Interviewer: What surface does this nanobody cover on its target, lumazine-binding protein?

The target sequence is: MNNTRIFVLVFLLAINFAYAQNSGEEMVKRTIDSFFEAFHQQDSMALKETVSKDIVLQTIGKDADGREVVKTDNFSHFLRSIVSIPVTTKFEEKIKSYNIQIDGAMANAWTNYEFWVNDSFSHCGVNSFQLFNDQGTYKIIYLIDTRRKEGCE

The starting binder is: EVQLVESGGGLVQPGGSLRLSCAASGFTFDVFSMSWVRQAPGKGLEWVATIDSDGSLTYYVDSVKGRFTISRDNAKKSLYLQMNSLRAEDTAVYYCARILFFGKEPGDERFFDHRGQGTLVTVSS

Modelled complex:
């Protein structure tokens, strides 16, 4: 195989790798977007379809002494709280950016977000997702977020 | 329709005690954090205390720590505030509030869903 054919083969392999990476990123983005669409629609069944059955939900918050702590949330309580919000209360999580990494069946996503209630800014932060490709569909297996009112991007 | 009905206020001397109650209806009580907030004459709303949905975590504004105790009974869909060692500066209308959307930061009034008339606490000698 001469140098020109080796270069063309290496170039074609690099193109195929980049194409496969973009397709996987689109699949991860689709799962995250479906999660927040279901969240905004207050649709507990659709929310369940975007996550693993053993999803871990966490938030970095503050305890009574002002120390930062990790709080683990119960997903079934999260679902019940969402469906209990009155339809007269509008809320929206706006994803400002996605940074996605993929390694086989594992993916993560770093998303900057803003949260709005009744067209009023509430807070911003970052969502850190871990996802698993379950037979062709990414499922969220872990989600942790930060929340702040200043220093928003 | 979400309803929050406060009761138990009254006139009390400094150093006295009162127990406030809030009856909740029209929503799934046990999935929401709840707060007491108060409004003194001529002032804005002040956050007093928060209790998480299962009652395991409680938070208080510094001025009431050691004197006030927030509690809940999820079976009765009721929220309570035991107020001891009352002071003149505790005089206010007290409201119970549902915390909209995971109010994990105590004291952020933008997430308080208060709907009741409140209950007046007057501390006077």
């Amino acid at each position: 195989m001469n140098n020109t054919r080796i270069f063309v083969l290496v170039f074609l392999l690099a193109i195929n790798f980049a194409y496969a990476q973009n397709s996987g990123e689109e699949m991860v983005k689709r799962t995250i977007d479906s999660f927040f669409e279901a969240f905004h629609q207050q649709d507990s069944m659709a929310l369940k379809e975007t996550v693993s059955k053993d999803i871990v939900l966490q938030t970095i918050g503050k305890d009574a002494d002002g120390r930062e702590v990790v709080k683990t949330d119960n997903f079934s309580h999260f679902l019940r709280s969402i469906v209990s919000i009155p339809v007269t209360t509008k809320f929206e999580e706006k994803i400002k950016s996605y940074n996605i990494q993929i390694d086989g069946a594992m993916a993560n996503a770093w998303t900057n977000y803003e949260f709005w209630v009744n067209d009023s800014f509430s807070h911003c932060g970052v969502n850190s997702f871990q996802l698993f490709n379950d037979q062709g569909t990414y499922k969220i297996i872990y989600l942790i977020d930060t929340r702040r009112k200043e220093g928003c991007e | 329709e979400v309803q929050l009905v406060e009761s138990g206020g009254g006139l009390v001397q400094p150093g006295g005690s009162l127990r406030l109650s809030c009856a909740a209806s029209g929503f799934t009580f046990d999935v929401f954090s709840m707060s007491w907030v108060r409004q003194a004459p001529g002032k804005g709303l002040e956050w007093v205390a928060t209790i998480d949905s299962d009652g395991s975590l409680t938070y208080y504004v510094d001025s009431v720590k050691g004197r006030f105790t927030i509690s809940r009974d999820n079976a009765k869909k009721s929220l309570y505030l035991q107020m001891n060692s009352l002071r003149a500066e505790d005089t206010a209308v007290y409201y119970c509030a549902r915390i909209l959307f995971f109010g994990k930061e105590p004291g952020d009034e933008r997430f308080f869903d208060h709907r009741g008339q409140g209950t007046l606490v007057t501390v006077s000698s």

Designer: It covers a helix, the following loop and neighbouring strands, where a hydrophobic patch lies among lysines and arginines. All structures and binding outcomes here are computed, not measured. Numbering runs sequentially along each chain, without an antibody scheme.

Interviewer: The first candidate changes Phe111 to Gln in the binder's CDR3, where the ring rests on the target's Val117 and Ser122. Does that affect binding at all?

Designer: Not really, it's predicted to be neutral, so the starting design remains the incumbent, our best so far. Gln111 has no lasting contact, but binder residues Tyr59, Asp108 and Arg110 gain interactions that may compensate.

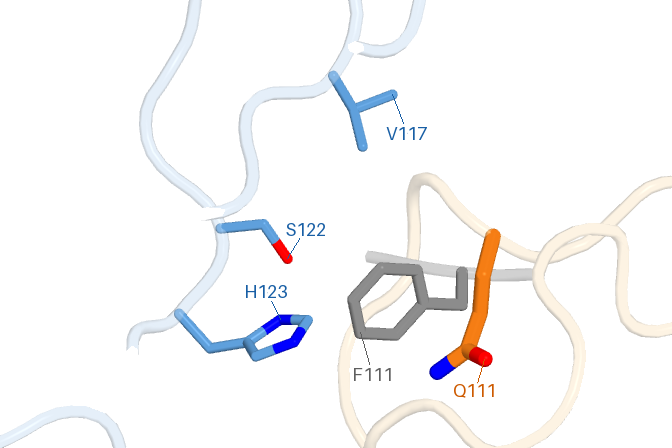
Phe111 to Gln by target Val117 and Ser122, with the old side chain gray, the new orange and target residues blue. Dashes in these pictures mark polar contacts in a single prediction; only those that persist from model to model count as bonds in the text.

Interviewer: Lys104 in CDR3 only grazes the target's Arg147. Is Lys104 to Phe tolerated without loss of affinity?

Designer: Yes, and predicted affinity even improves, making this the incumbent. Phe104 lies against target Gly61 and Arg147, while binder Tyr59 gains a hydrogen bond to the target's Lys62 backbone. A ring probably suits that arginine better than another positive charge does.

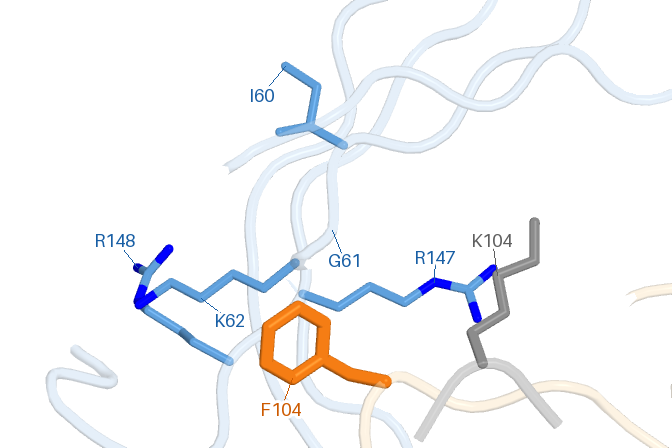
Lys104 to Phe near target Gly61 and Arg147, with the old binder overlaid on the new pose.

Interviewer: Next door, Gly103 also skims target Arg147. Evaluate Gly103 to Asp: better binder, worse or equivalent?

Designer: A far better binder in the prediction, and it carries forward. Asp103 forms a salt bridge with target Lys149, and binder Arg110 gains contact with target Ser120. Negative charge likely complements this basic patch.

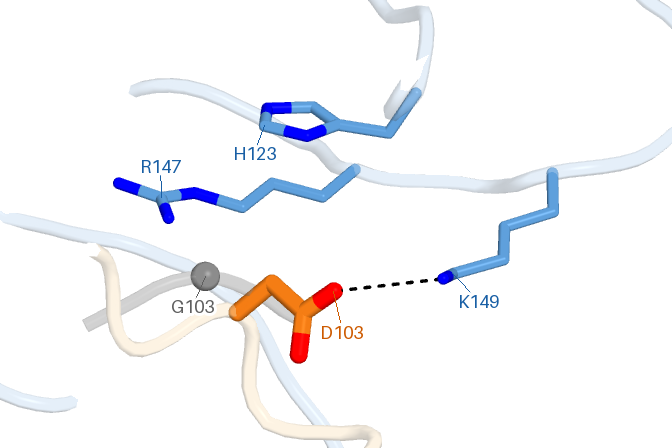
Gly103 to Asp beside target His123, Arg147 and Lys149.

Interviewer: The incumbent's Phe104 now touches target Thr59, Gly61 and Lys71. What's the verdict on Phe104 to Tyr?

Designer: Unfavourable, with weaker predicted binding, so Phe stays. Tyr104 merely brushes target Arg147, and the binder's Asp103 loses its salt bridge. The added hydroxyl may be hard to accommodate where the plain ring sits.

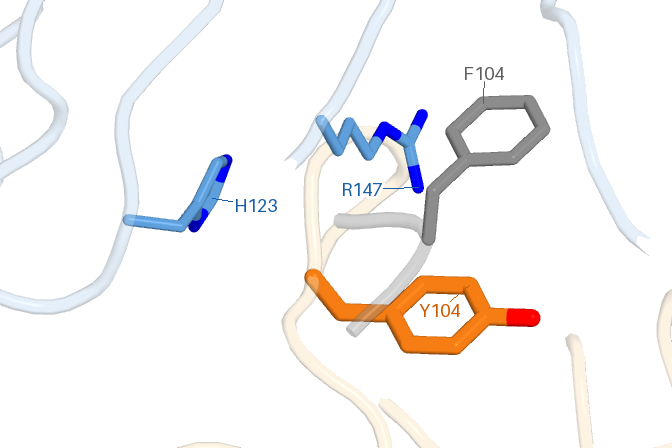
Phe104 to Tyr near target His123 and Arg147, with the old binder overlaid on the new pose.

Interviewer: Arg98 in CDR3 hardly reaches target Ser84 and Pro86. Would swapping the incumbent for the Arg98 to Lys candidate improve our hit?

Designer: No, it's a predicted setback. Lys98 keeps the charge but makes no stable target contact. Such marginal contacts don't explain the loss.

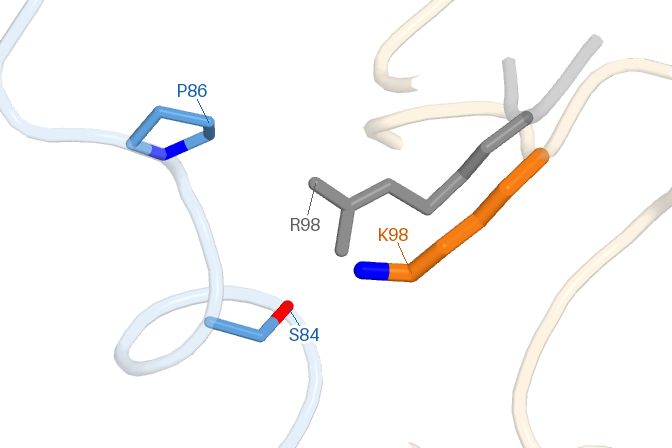
Arg98 to Lys near target Ser84 and Pro86.

Interviewer: Val31 in CDR1 sits against His77, Arg80 and Ser81 on the target helix. After Val31 to Phe, how well does the nanobody bind?

Designer: Far less well, the prediction suggests. Phe31 keeps target His77 and Arg80 but loses Ser81, the pose shifts, and binder Asp30 loses its salt bridge to target Arg80. The ring is probably too bulky here.

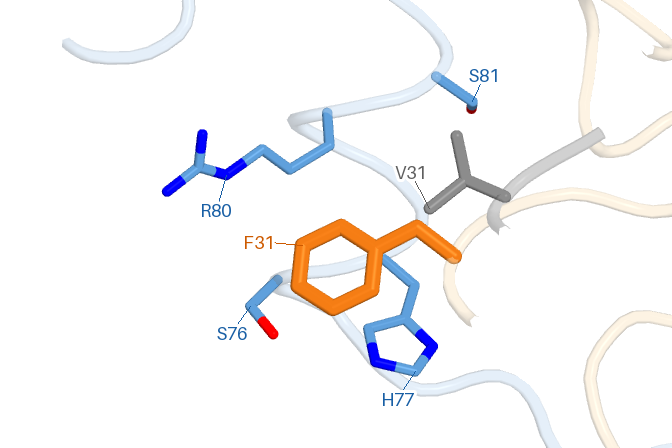
Val31 to Phe beside target His77, Arg80 and Ser81.

Interviewer: Phe101 in CDR3 contacts the target's largely hydrophobic patch of Ile85, Thr89, Phe91, Phe115 and Val117. Does Phe101 to Leu do anything to binding?

Designer: Yes, it's predicted to weaken it. Leu101 reaches the same residues, but binder Asp103 loses its salt bridge and Arg110 no longer rests against target Ser120. Leucine may occupy the patch while seating the rest of the loop less well.

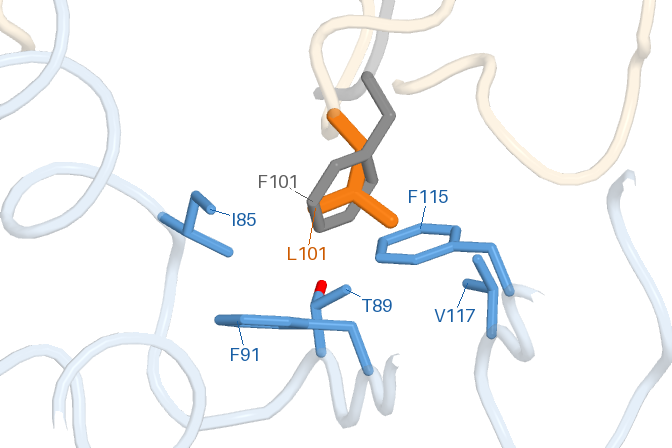
Phe101 to Leu among target Ile85, Phe91, Phe115 and Val117.

Interviewer: Phe32 in CDR1 leans on target Ser84. Is Phe32 to Tyr tolerated?

Designer: No, computed affinity falls sharply. Tyr32 keeps that contact and adds a hydrogen bond to the serine's backbone, but binder Val31 loses target His77, and binder Phe102 loses its backbone hydrogen bond to target Arg147. Satisfying the hydroxyl may pull other contacts out of line.

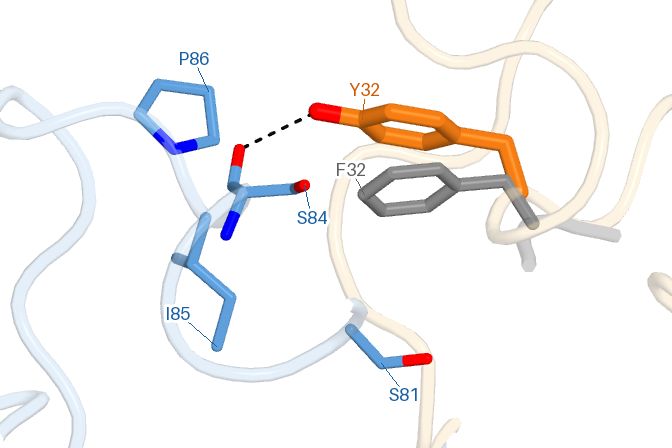
Phe32 to Tyr near target Ser81, Ser84 and Ile85.

Interviewer: The binder's Asp103 pairs with target Lys149. Does Asp103 to Tyr give a better, worse or equivalent binder?

Designer: A worse one, as modelled. Tyr103 lies against target His123 and Arg147, but the salt bridge goes, and binder Phe101 loses target Phe91 and Val117. Trading charge for bulk probably unsettles the loop.

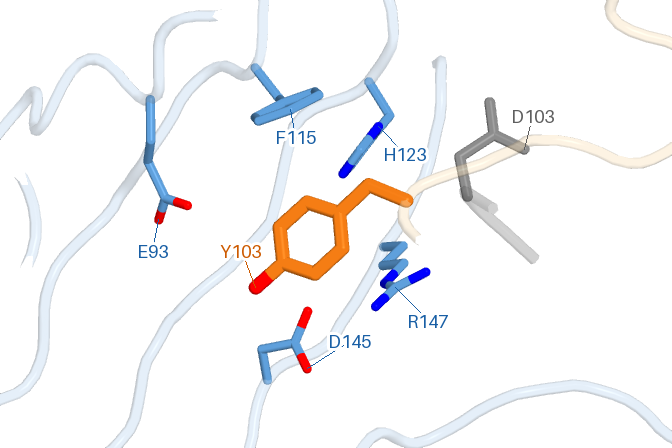
Asp103 to Tyr near target His123 and Arg147, with the old binder overlaid on the new pose.

Interviewer: The incumbent still has Phe101 on the hydrophobic patch. What's the verdict on Phe101 to Pro?

Designer: Favourable: predicted binding improves, and this becomes the incumbent. Pro101 touches only target Ile85, while binder Phe102 gains target Ile85 and Phe91. The gain comes despite binder Asp103 losing its salt bridge and Phe104 leaving target Thr59 and Lys71. Unlike leucine, proline restricts the backbone, which may position the neighbouring ring to take over the patch.

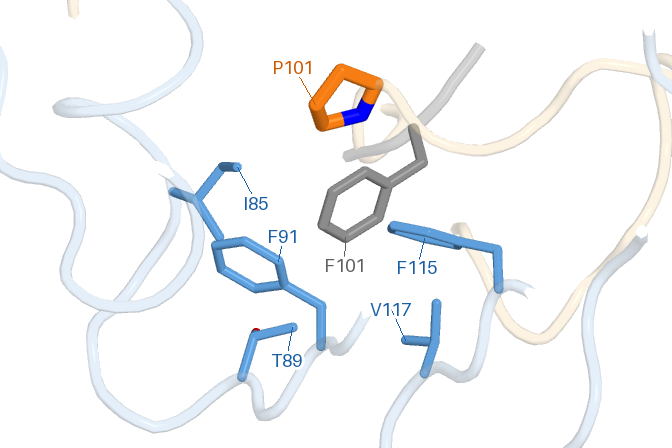
Phe101 to Pro among target Ile85, Phe91, Phe115 and Val117.

Interviewer: Binder Arg98 now just skims target Pro86. Would adopting Arg98 to Leu improve our hit?

Designer: No, a large setback is predicted. Leu98 skims the same proline, but binder Asp52 and Asp54 lose their salt bridges to target Lys71. Since lysine also falls short, arginine may support the binder's shape in a way charge alone cannot.

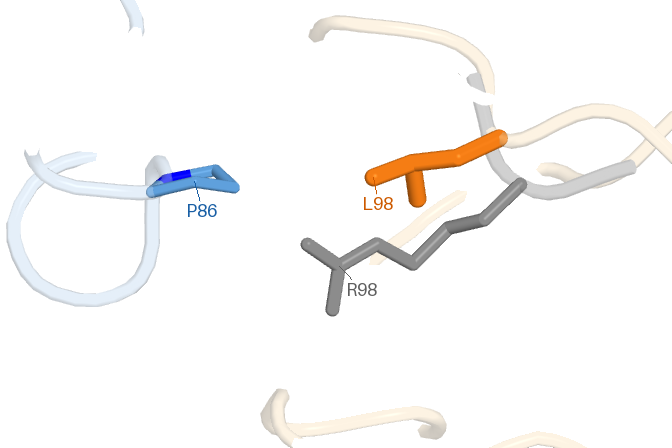
Arg98 to Leu beside target Pro86.

Interviewer: Binder Phe32 still rests on target Ser84. How well does the Phe32 to Leu candidate bind?

Designer: It's expected to bind less well. Leu32 only grazes target Ser81 and Ser84, and binder Phe102 moves from target Ile85, Phe91 and Val117 to Phe39, Phe78 and Ile82. Together with the tyrosine result, this suggests a plain aromatic ring helps keep the loops seated.

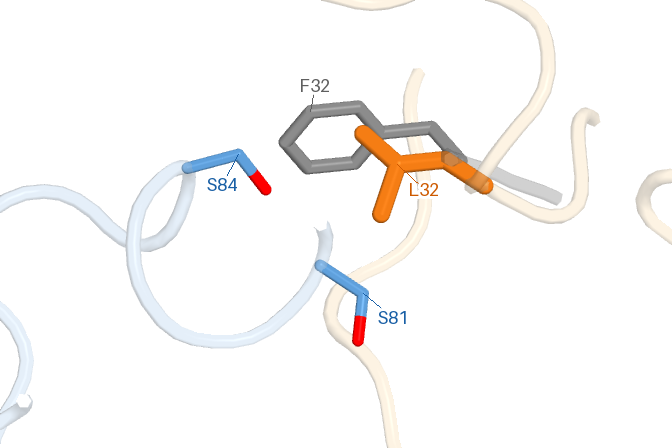
Phe32 to Leu near target Ser81 and Ser84.

Interviewer: Back to binder Val31, against target His77, Arg80 and Ser81. Does Val31 to Tyr change binding?

Designer: Yes, it greatly weakens predicted binding. Tyr31 hydrogen-bonds to target Arg80 but loses Ser81. Binder Asp30 also loses its salt bridge, and binder Ser53 its hydrogen bond to target His77. Again, a large ring seems to displace its neighbours.

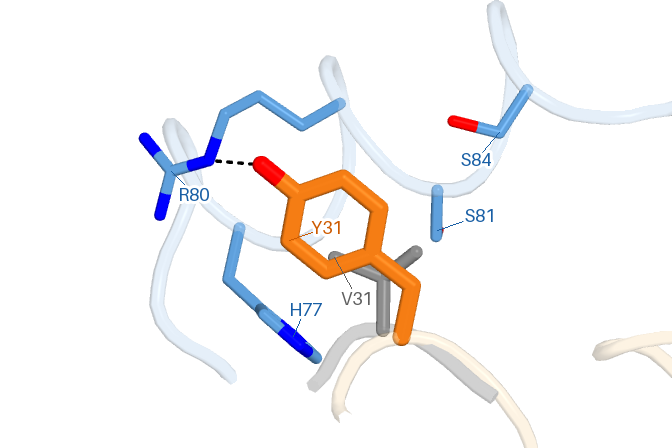
Val31 to Tyr beside target His77, Arg80 and Ser81.

Interviewer: Tyr59 in CDR2 hydrogen-bonds to the target's Lys62 backbone and touches its Asp63. Is Tyr59 to Thr tolerated without loss?

Designer: No, modelled affinity drops. Thr59 makes only glancing contact with target Ala64, and is probably too short to reach the tyrosine's partners.

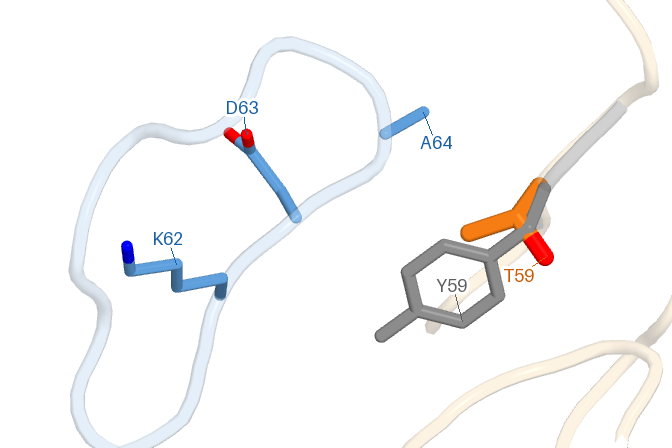
Tyr59 to Thr near target Lys62, Asp63 and Ala64.

Interviewer: Consider Val31 to Pro, replacing the valine that meets target His77, Arg80 and Ser81. Better, worse or equivalent?

Designer: A worse binder, by prediction. Pro31 retains only target His77, and binder Asp30 and Ser53 lose their polar links to the helix. Proline is compact, but its constrained backbone may reshape CDR1.

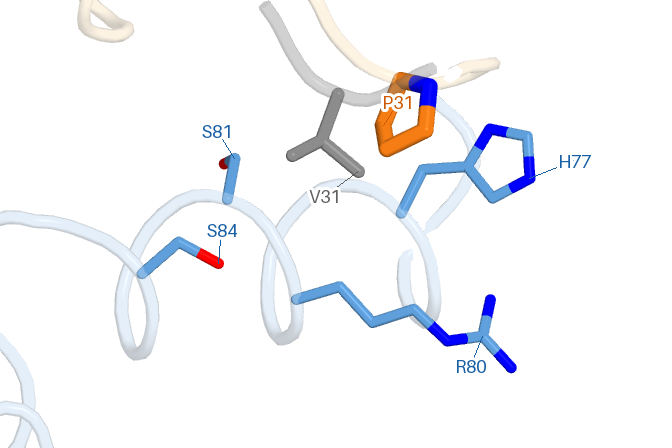
Val31 to Pro beside target His77, Arg80 and Ser81.

Interviewer: And the verdict on Val31 to Asp, starting from those same helix contacts?

Designer: Unfavourable, with much weaker predicted binding. Asp31 makes a salt bridge to target Arg80 and a backbone hydrogen bond to target His77, but binder Asp30 loses exactly those interactions. Contact between position 31 and target Ser81 goes too. The replacement apparently takes over its neighbour's partners while giving up valine's fit.

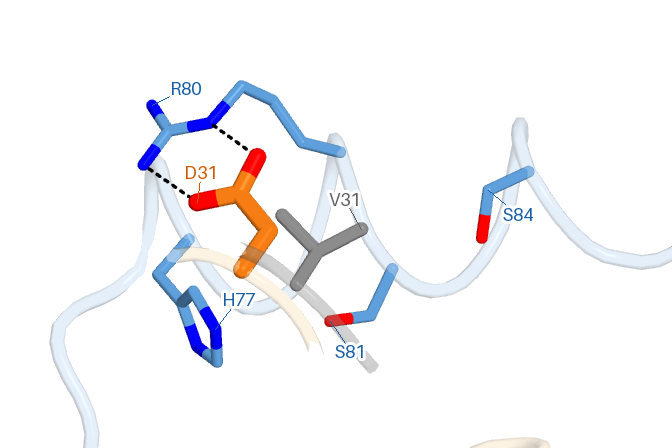
Val31 to Asp beside target His77, Arg80 and Ser81.

Interviewer: Which candidate is best overall?

Designer: The one combining Lys104 to Phe, Gly103 to Asp and Phe101 to Pro. It's predicted to bind far better than the start, with a confidently modelled interface.

Its sequence is: EVQLVESGGGLVQPGGSLRLSCAASGFTFDVFSMSWVRQAPGKGLEWVATIDSDGSLTYYVDSVKGRFTISRDNAKKSLYLQMNSLRAEDTAVYYCARILPFDFEPGDERFFDHRGQGTLVTVSS

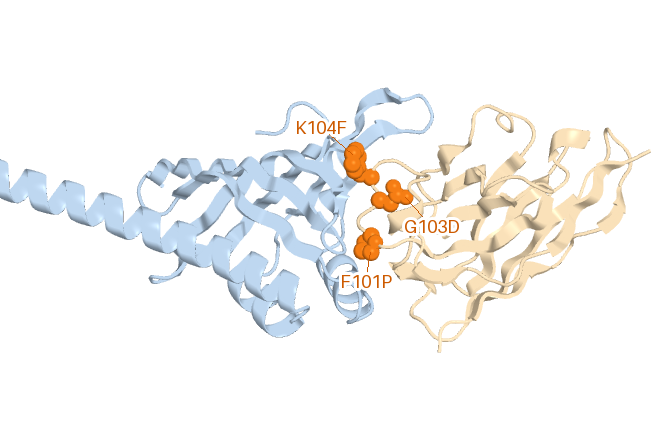
The final complex, with the target pale blue, the binder pale orange, and binder Pro101, Asp103 and Phe104 as orange spheres.

Interviewer: So what does this target want from a binder?

Designer: Against its helix, the predictions favour acidic Asp30, compact nonpolar Val31 and aromatic Phe32. In CDR2, they favour Asp52 and Asp54 facing target Lys71, Ser53 bonding to target His77, and Tyr59 long enough to reach the target backbone.

In CDR3, they favour Pro101 with Phe102 covering the hydrophobic patch, and Phe104 against target His123, Arg147 and Arg148. Negative charge suits this loop: Asp103 brings a large predicted gain, although binder Asp108 is what finally pairs with target Lys149. Binder Arg110 adds hydrogen bonds, while position 111 appears more forgiving.

The predictions argue against bulk, acid or proline at binder position 31, hydroxyls on the rings at 32 and 104, shorter side chains at 32 and 59, and replacing Arg98. Above all, they disfavour gaining a polar bond at the expense of well-placed neighbours.